# Editing a minibinder against a sulfotransferase family protein

The target is a sulfotransferase family protein from Paracoccaceae.

Target sequence: MPYHLVHVGKCAGESVIRTLQPQVAGLEIYHVHDANLQLADAVLRHDPSDIFIVLTRDPVDRFVSAFEWDLHSKSLDGDGRRLKNETWRRIFGAFLTANDLAEALTDPRRERRQAAVAALRASKLHMQFDLGWYLPPQIASELPSGRTHVIRMERIGADLPHFLTSQGLQAAEAPVTKNSYKHRLPPERVTKTMSELARRNIRLASHATYATLAILESRLAGPEATVLI

Starting minibinder sequence: MDDDDDDYLEDILDDYLDFFIEEFLAANYFYLKRRFKDNNGDDAEEKLKRKAKVVKEEFREALAQYFNDPDDDDAFFKFIVKFYMKFI

Folding the sequences together gives this model.
């Protein structure tokens, strides 16, 4: 009965919330702030009535989206308070694009590698809050197999209706997406293609998220949800 | 020439090992503290720190193999799951 939505940023969470919230009385949404602590407590209660909904996306694609959202929201729109944050100014001054940040993780200069790691971990930026932050692998291993559902952003047109049908809920129209802000970014700050090096670096840095995806995959083995990596 | 390449790769491997170990210890401490909600979590953390030196080399081997054969992602990530579960 109680639904717990793991709202990983940049994974179409608003679309899922708009579909579910009118139909269910008990929807708990876990999104940034102290969500990882609250989610861990919910999982570890092992309440047989709890149903978990986990939003996923390819970690490399999510990283690019998170970088560009953080750039837009923290540094480009003219908010003087946000522009005055020296940490954000340093990060987006040092790394022009998501690709540049990702490549810096293996830069021959140690200072650049350290700056890239610090940027990935920066307070109040969305790059660090991927699935492995919400559900560290040890917590994910405690999720209830028969009451844990995954909605992949890449397959939302199939995964969301499948979930709704499984719960006896009504399908709803596709909600509006949040991609309009990308038209306001200067073209030179947008990553069209991540280099092979950048992709490898983000995959390695995302080791906890990939471990959690593998755990979810083994718990959701079935015709429609067998591959999450 | 090739020796210089090995030193550069070793520096990168060392940085990733430090990053992984920090994340691994933090994740395990977080889990133990929430799972048991008592001082027994502190004893498990101490045991985990003593074992971290031993398991660091195992992760280093897997990471080096991944750099040499990046197409074997599934094997590397299954190894990472084993690491996270090994101490729980």

All structures and binding outcomes here are computed predictions, not measurements.

## 1. D to P at position 74

Editing D to P at position 74, in binder helix 3, is predicted to boost binding. Neither residue makes a lasting contact with the target, so contacts do not explain the gain. Proline restricts the backbone and often suits the start of a helix, so it may steady this one. This design becomes the parent for further edits.

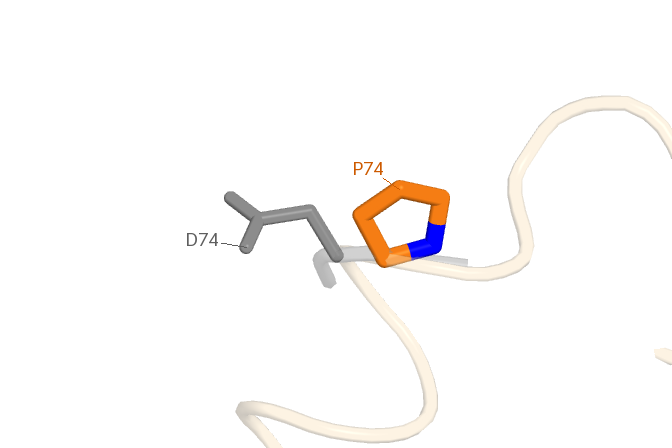
D to P at position 74, with the old side chain gray and the new one orange; target residues, blue in close-ups, are too distant to appear here. Dashes in these pictures mark polar contacts in a single prediction; the description keeps to bonds found in a majority of the models.

## 2. F to Y at position 30, F to D at position 77

With F to Y at position 30 and F to D at position 77, the design comes out far behind the parent in the prediction. In the parent, F30 of helix 1 nestles among target N36, L37, A40, P136 and I139, while F77 of helix 3 rests against target R203 and Y210. The edited binder cannot be placed reliably. Burying a hydroxyl or swapping a ring for a charge could each be costly, but their effects cannot be separated. Neither edit is kept.

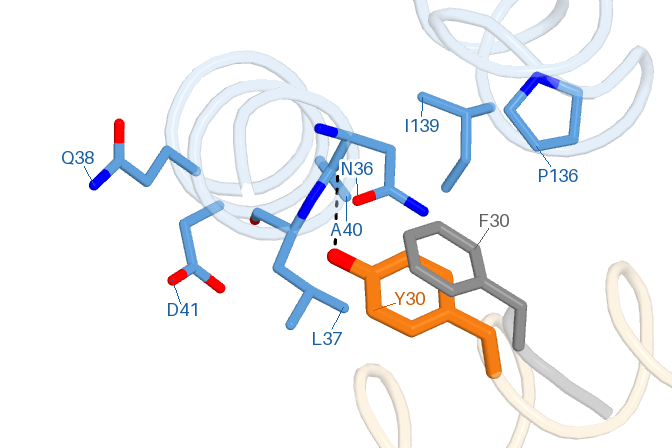
F to Y at position 30, with target residues including L37, A40, P136 and I139.

## 3. Y to D at position 66, F to Y at position 76

Together, Y to D at position 66 and F to Y at position 76 are predicted to diminish binding sharply. The parent's Y66, in helix 2, and F76, in helix 3, both cover target L204, and Y66 also meets target R200. The new complex is too uncertain to read contacts from. Both edits add polarity around a leucine, which plausibly prefers hydrophobic neighbors. The parent stays.

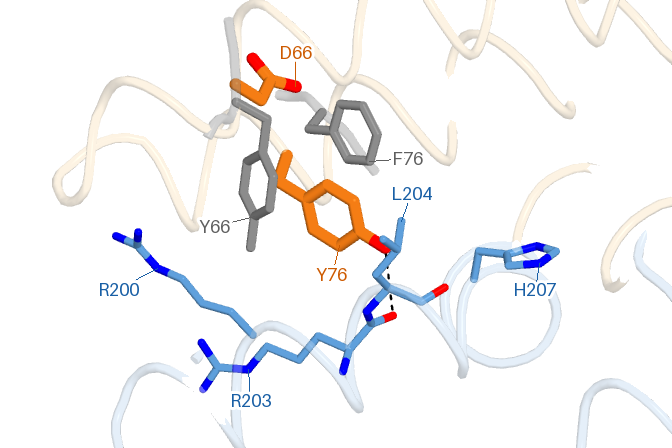
Y to D at position 66 and F to Y at position 76, with target R200, R203, L204 and H207.

## 4. A to S at position 27, Y to N at position 84

The pairing of A to S at position 27 with Y to N at position 84 falls far behind in the prediction. In helix 1, serine only grazes target P136 and Q138, as alanine does. In helix 3, Y84 lies against target P137, A208 and A211 and hydrogen bonds to target H207. Of these partners N84 keeps only P137, alongside a backbone hydrogen bond to target Q138. The missing ring is the likelier cause, though it is not tested alone. Both edits are dropped.

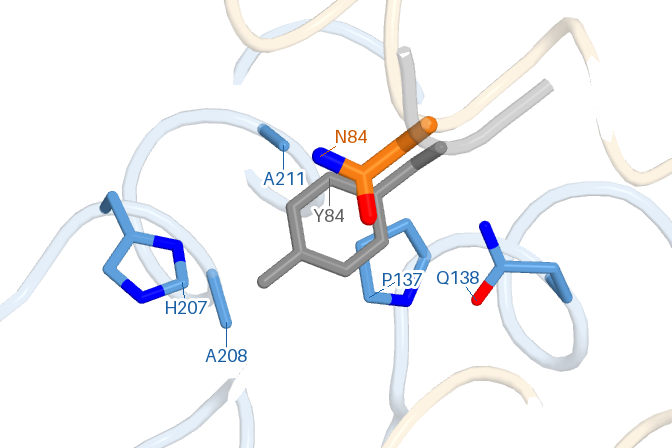
Y to N at position 84, with target P137, Q138, H207, A208 and A211.

## 5. D to V at position 73

Changing D to V at position 73 leaves predicted binding about level. The parent's D73, in helix 3, forms a salt bridge with target R203, whereas valine only brushes target R203 and I229. The bridge seems dispensable, perhaps because water competes for its charges. The parent retains D73.

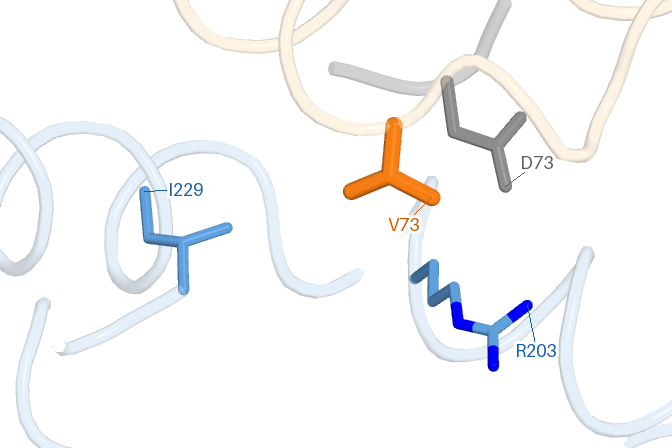
D to V at position 73, with target R203 and I229.

## 6. I to V at position 12

The design with I to V at position 12 roughly ties with the parent in the prediction. Both side chains reach from helix 1 to target T106 and R113, so isoleucine's extra carbon appears to add little. Elsewhere, binder M85 loses touch with target I215. The edit is not carried forward.

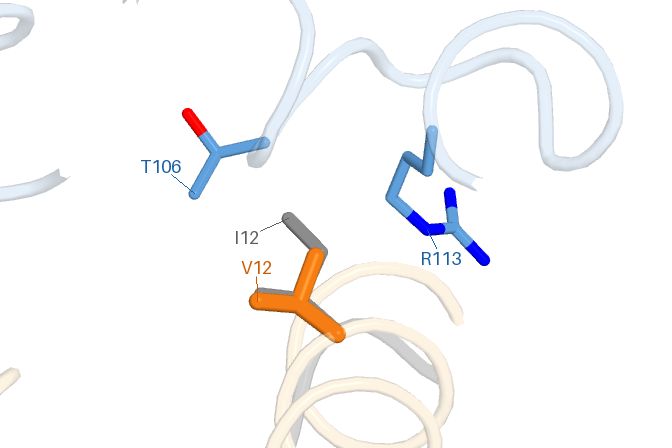
I to V at position 12, with target T106 and R113.

## 7. N to S at position 28, V to A at position 81

With N to S at position 28 and V to A at position 81, the design comes out ahead in the prediction. S28, in helix 1, preserves the hydrogen bond to target Q138, and A81, in helix 3, still sits against target A211. Binder D15, F19 and P74 gain packing with target R113, H207 and I229, respectively, while binder I80 parts from H207. Smaller side chains may let the helices settle more snugly, although neither edit can be credited alone. This is the new parent, carrying S28, P74 and A81.

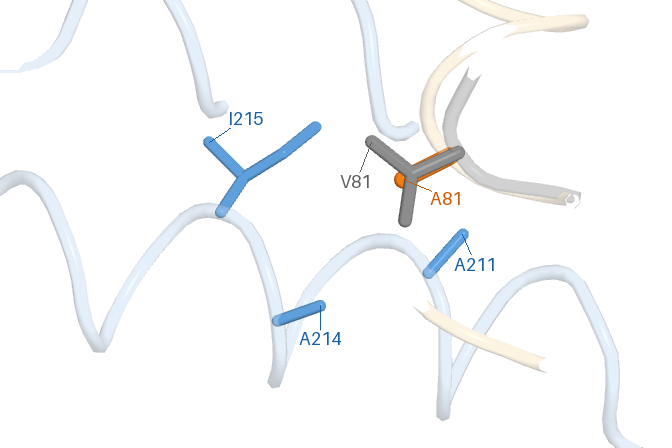
V to A at position 81, with target A211, A214 and I215.

## 8. E to D at position 23

An edit of E to D at position 23 makes little difference to predicted binding. The shorter acid in helix 1 keeps the salt bridge to target R121 and the contact with target H207, to which it adds a hydrogen bond. Meanwhile, binder Y16 loses its contact with target T106 and a hydrogen bond to target N201, possibly offsetting the addition. E23 stays.

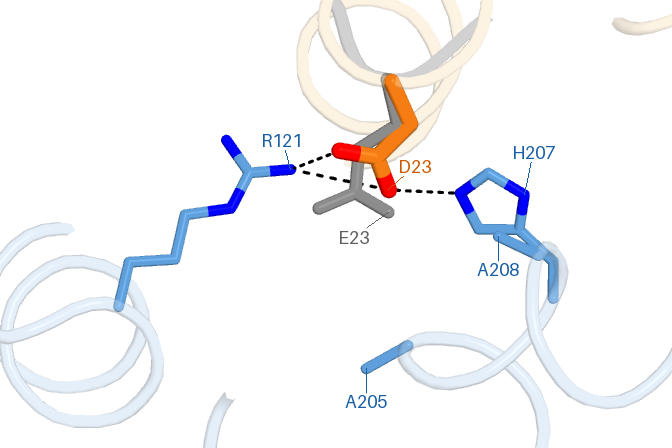
E to D at position 23, with target R121, A205, H207 and A208.

## 9. Y to V at position 16, M to L at position 85

Combining Y to V at position 16 with M to L at position 85 gives about the same predicted binding. In helix 1, Y16 contacts target T106 and L204 and hydrogen bonds to target N201, while valine merely skims T106. In helix 3, leucine takes over methionine's contacts with target S141 and I215. A new salt bridge from binder K37 to target D41 might compensate, or Y16 may matter less than its contacts suggest. The parent is unchanged.

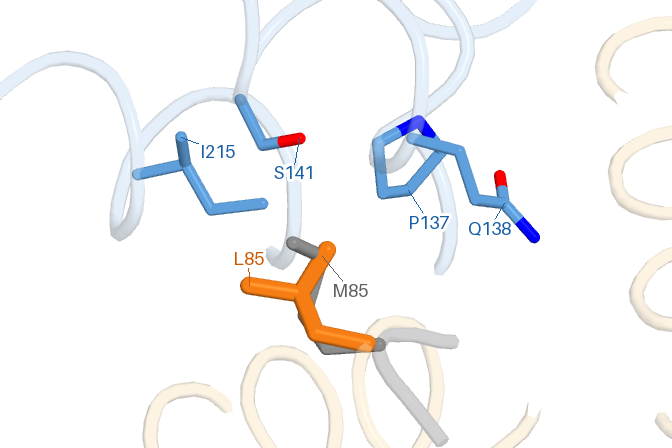
M to L at position 85, with target P137, Q138, S141 and I215.

## 10. I to V at position 12, P to A at position 70

When I to V at position 12 accompanies P to A at position 70, the prediction is again about even. V12 holds the contacts with target T106 and R113. Binder P70, in the loop before helix 3, has only a glancing contact with target R200, and alanine has no persistent one, so there seems little to lose. Neither edit is adopted.

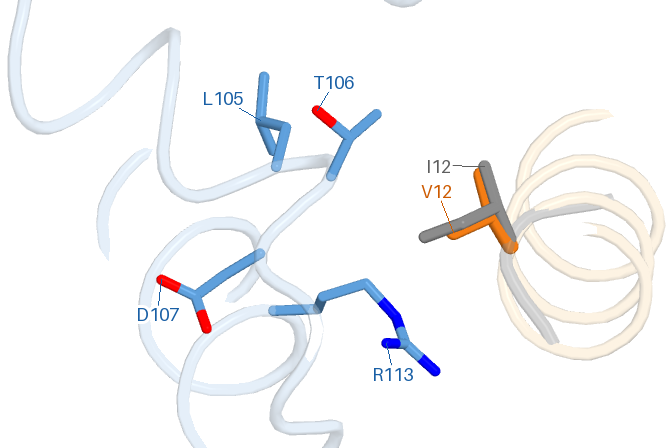
I to V at position 12, with target L105, T106, D107 and R113.

## 11. E to D at position 22, E to Q at position 23

E to D at position 22 plus E to Q at position 23 comes out about level in the prediction. In the parent, both helix 1 glutamates form salt bridges with target R121. D22 maintains its bridge, while neutral Q23 keeps only the contact with target H207. A single acid may be enough for this arginine. The parent keeps both glutamates.

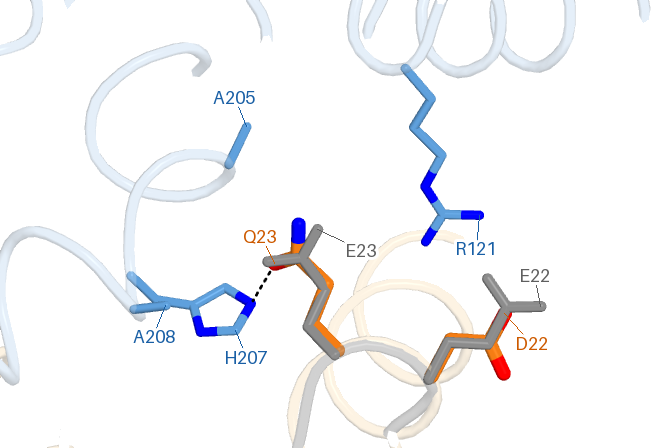
E to D at position 22 and E to Q at position 23, with target R121, A205, H207 and A208.

## 12. K to Y at position 78, Y to D at position 84

Editing K to Y at position 78 and Y to D at position 84 is predicted to diminish binding greatly. Both sit in helix 3. K78 pairs with target E217 and touches target I229, but Y78 finds no stable partner. Y84 spans target P137, Q138, H207, A208 and A211, hydrogen bonding to Q138 and H207, whereas D84 retains only P137. A short acid probably suits this largely nonpolar patch poorly, echoing design 4, though the lost salt bridge may contribute too. Both edits are discarded.

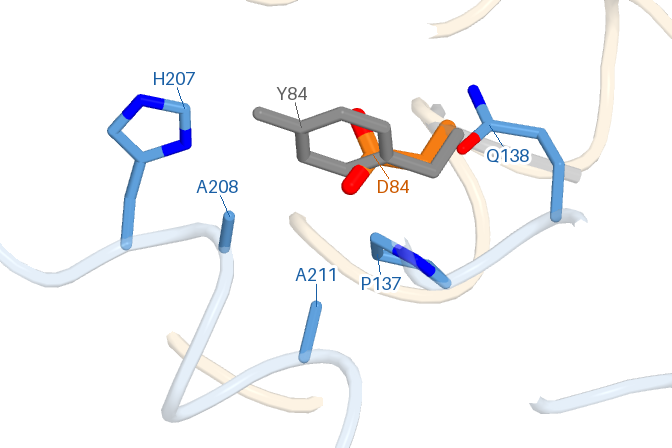
Y to D at position 84, with target P137, Q138, H207, A208 and A211.

## 13. F to Q at position 19

After F to Q at position 19, predicted binding hardly moves. The ring in helix 1 lies across target V117, R121, A205 and H207, while glutamine only just reaches V117 and R121. Binder E23 gains a hydrogen bond to target H207, but the contacts do not clearly explain why losing so much packing is tolerated. F19 remains in the parent.

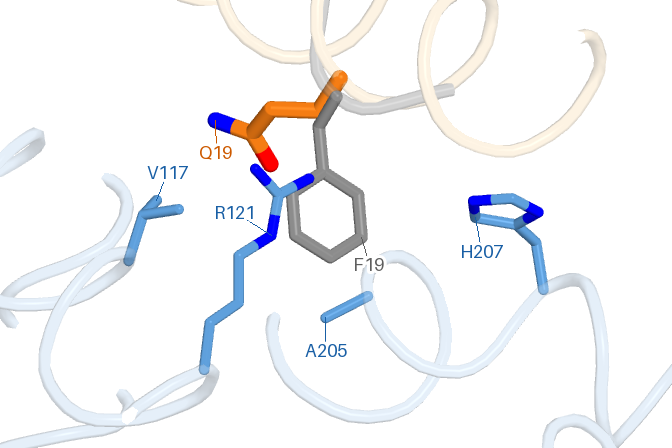
F to Q at position 19, with target V117, R121, A205 and H207.

## 14. R to D at position 34

Switching R to D at position 34 puts the design far behind in the prediction. R34, in helix 1, runs along target L37 and forms a salt bridge with target D41. Aspartate loses both and touches target L44 instead, while binder F30 slips away from target P136. The charge reversal likely turns attraction to D41 into repulsion. The parent keeps its arginine.

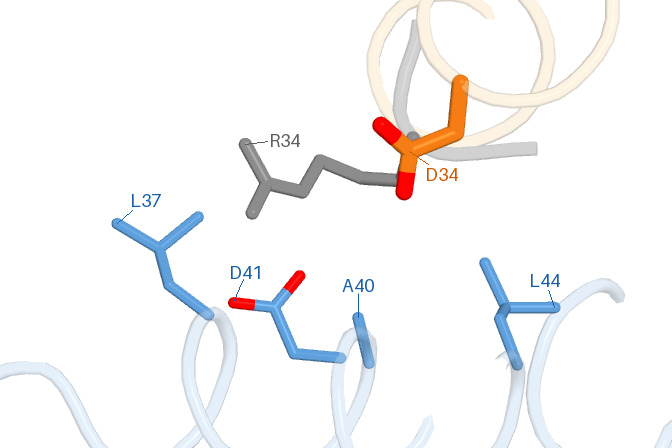
R to D at position 34, with target L37, A40, D41 and L44.

## 15. E to P at position 23

The edit of E to P at position 23 is predicted to diminish binding severely. Proline gives up the salt bridge with target R121 and the contact with target H207, and nearby binder F19 shifts from target R121 and A205 to Q114. Since design 11 tolerates losing that bridge, backbone distortion is the likelier explanation: proline lacks the amide hydrogen needed in the middle of a helix. The edit is not kept.

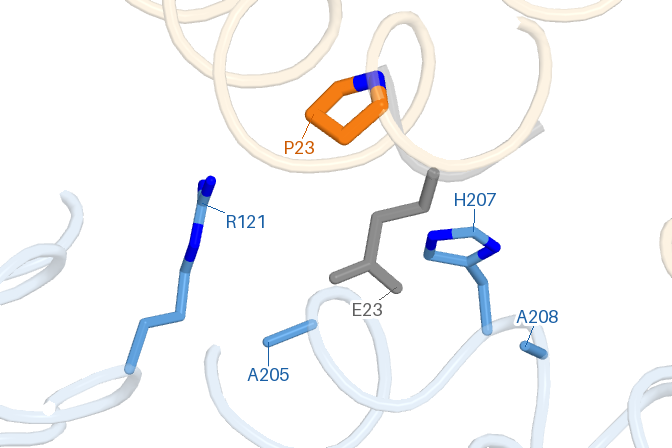
E to P at position 23, with target R121, A205, H207 and A208.

## 16. F to A at position 30

With F to A at position 30, the design comes out behind in the prediction. Alanine sustains none of the ring's contacts with target N36, L37, A40, P136 and I139, and binder Y84 loses its backbone hydrogen bond to target Q138. This single edit suggests that filling the hydrophobic patch matters. The parent stands.

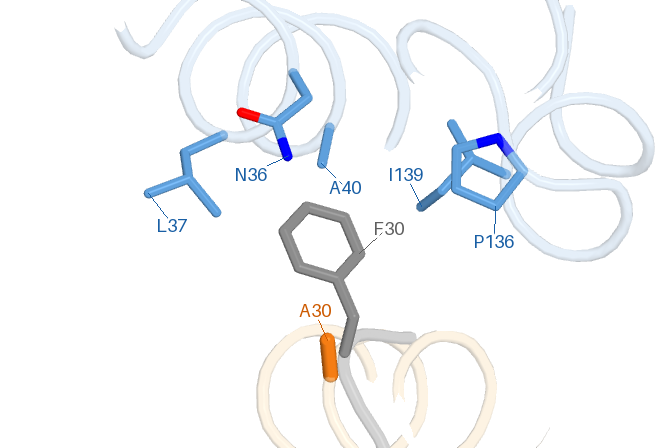
F to A at position 30, with target N36, L37, A40, P136 and I139.

## The best design and what the predictions favor

The best design is design 7, which carries N to S at position 28, D to P at position 74 and V to A at position 81. It comes out far ahead of the starting binder in the prediction, and its interface is modelled with confidence.

Final sequence: MDDDDDDYLEDILDDYLDFFIEEFLAASYFYLKRRFKDNNGDDAEEKLKRKAKVVKEEFREALAQYFNDPDDDPAFFKFIAKFYMKFI

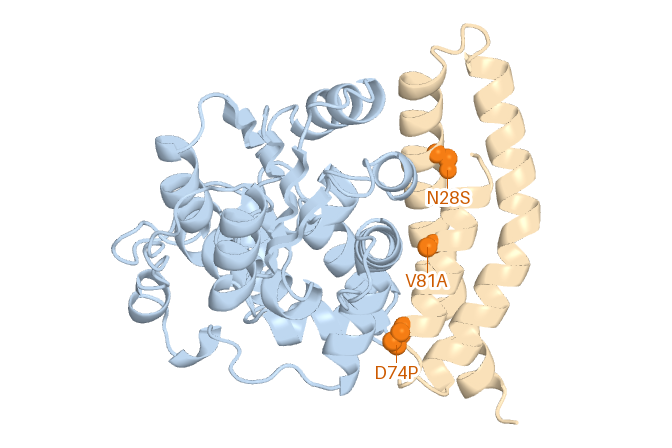
The whole final complex, with the target pale blue, the binder pale orange and side chains that differ from the start as orange spheres.

The clearest preferences, from single edits, are for a large hydrophobic side chain at binder position 30, facing target L37, P136 and I139, and a long, positive one at 34, facing target D41. Paired edits suggest, less directly, that the predictions favor tyrosine at binder position 84 beside target H207, and aromatic residues at 66, 76 and 77 over target L204 and Y210. They also favor proline at 74, and small residues at 28 and 81, tested only together.

Binder positions 12, 16, 19, 22, 70, 73 and 85 accept the replacements tried without predicted gain, as does 23 with aspartate or glutamine. The predictions argue against proline at 23, an acid at 34 and trimming the ring at 30, and probably against short polar or charged residues in place of the rings at 66, 77 and 84.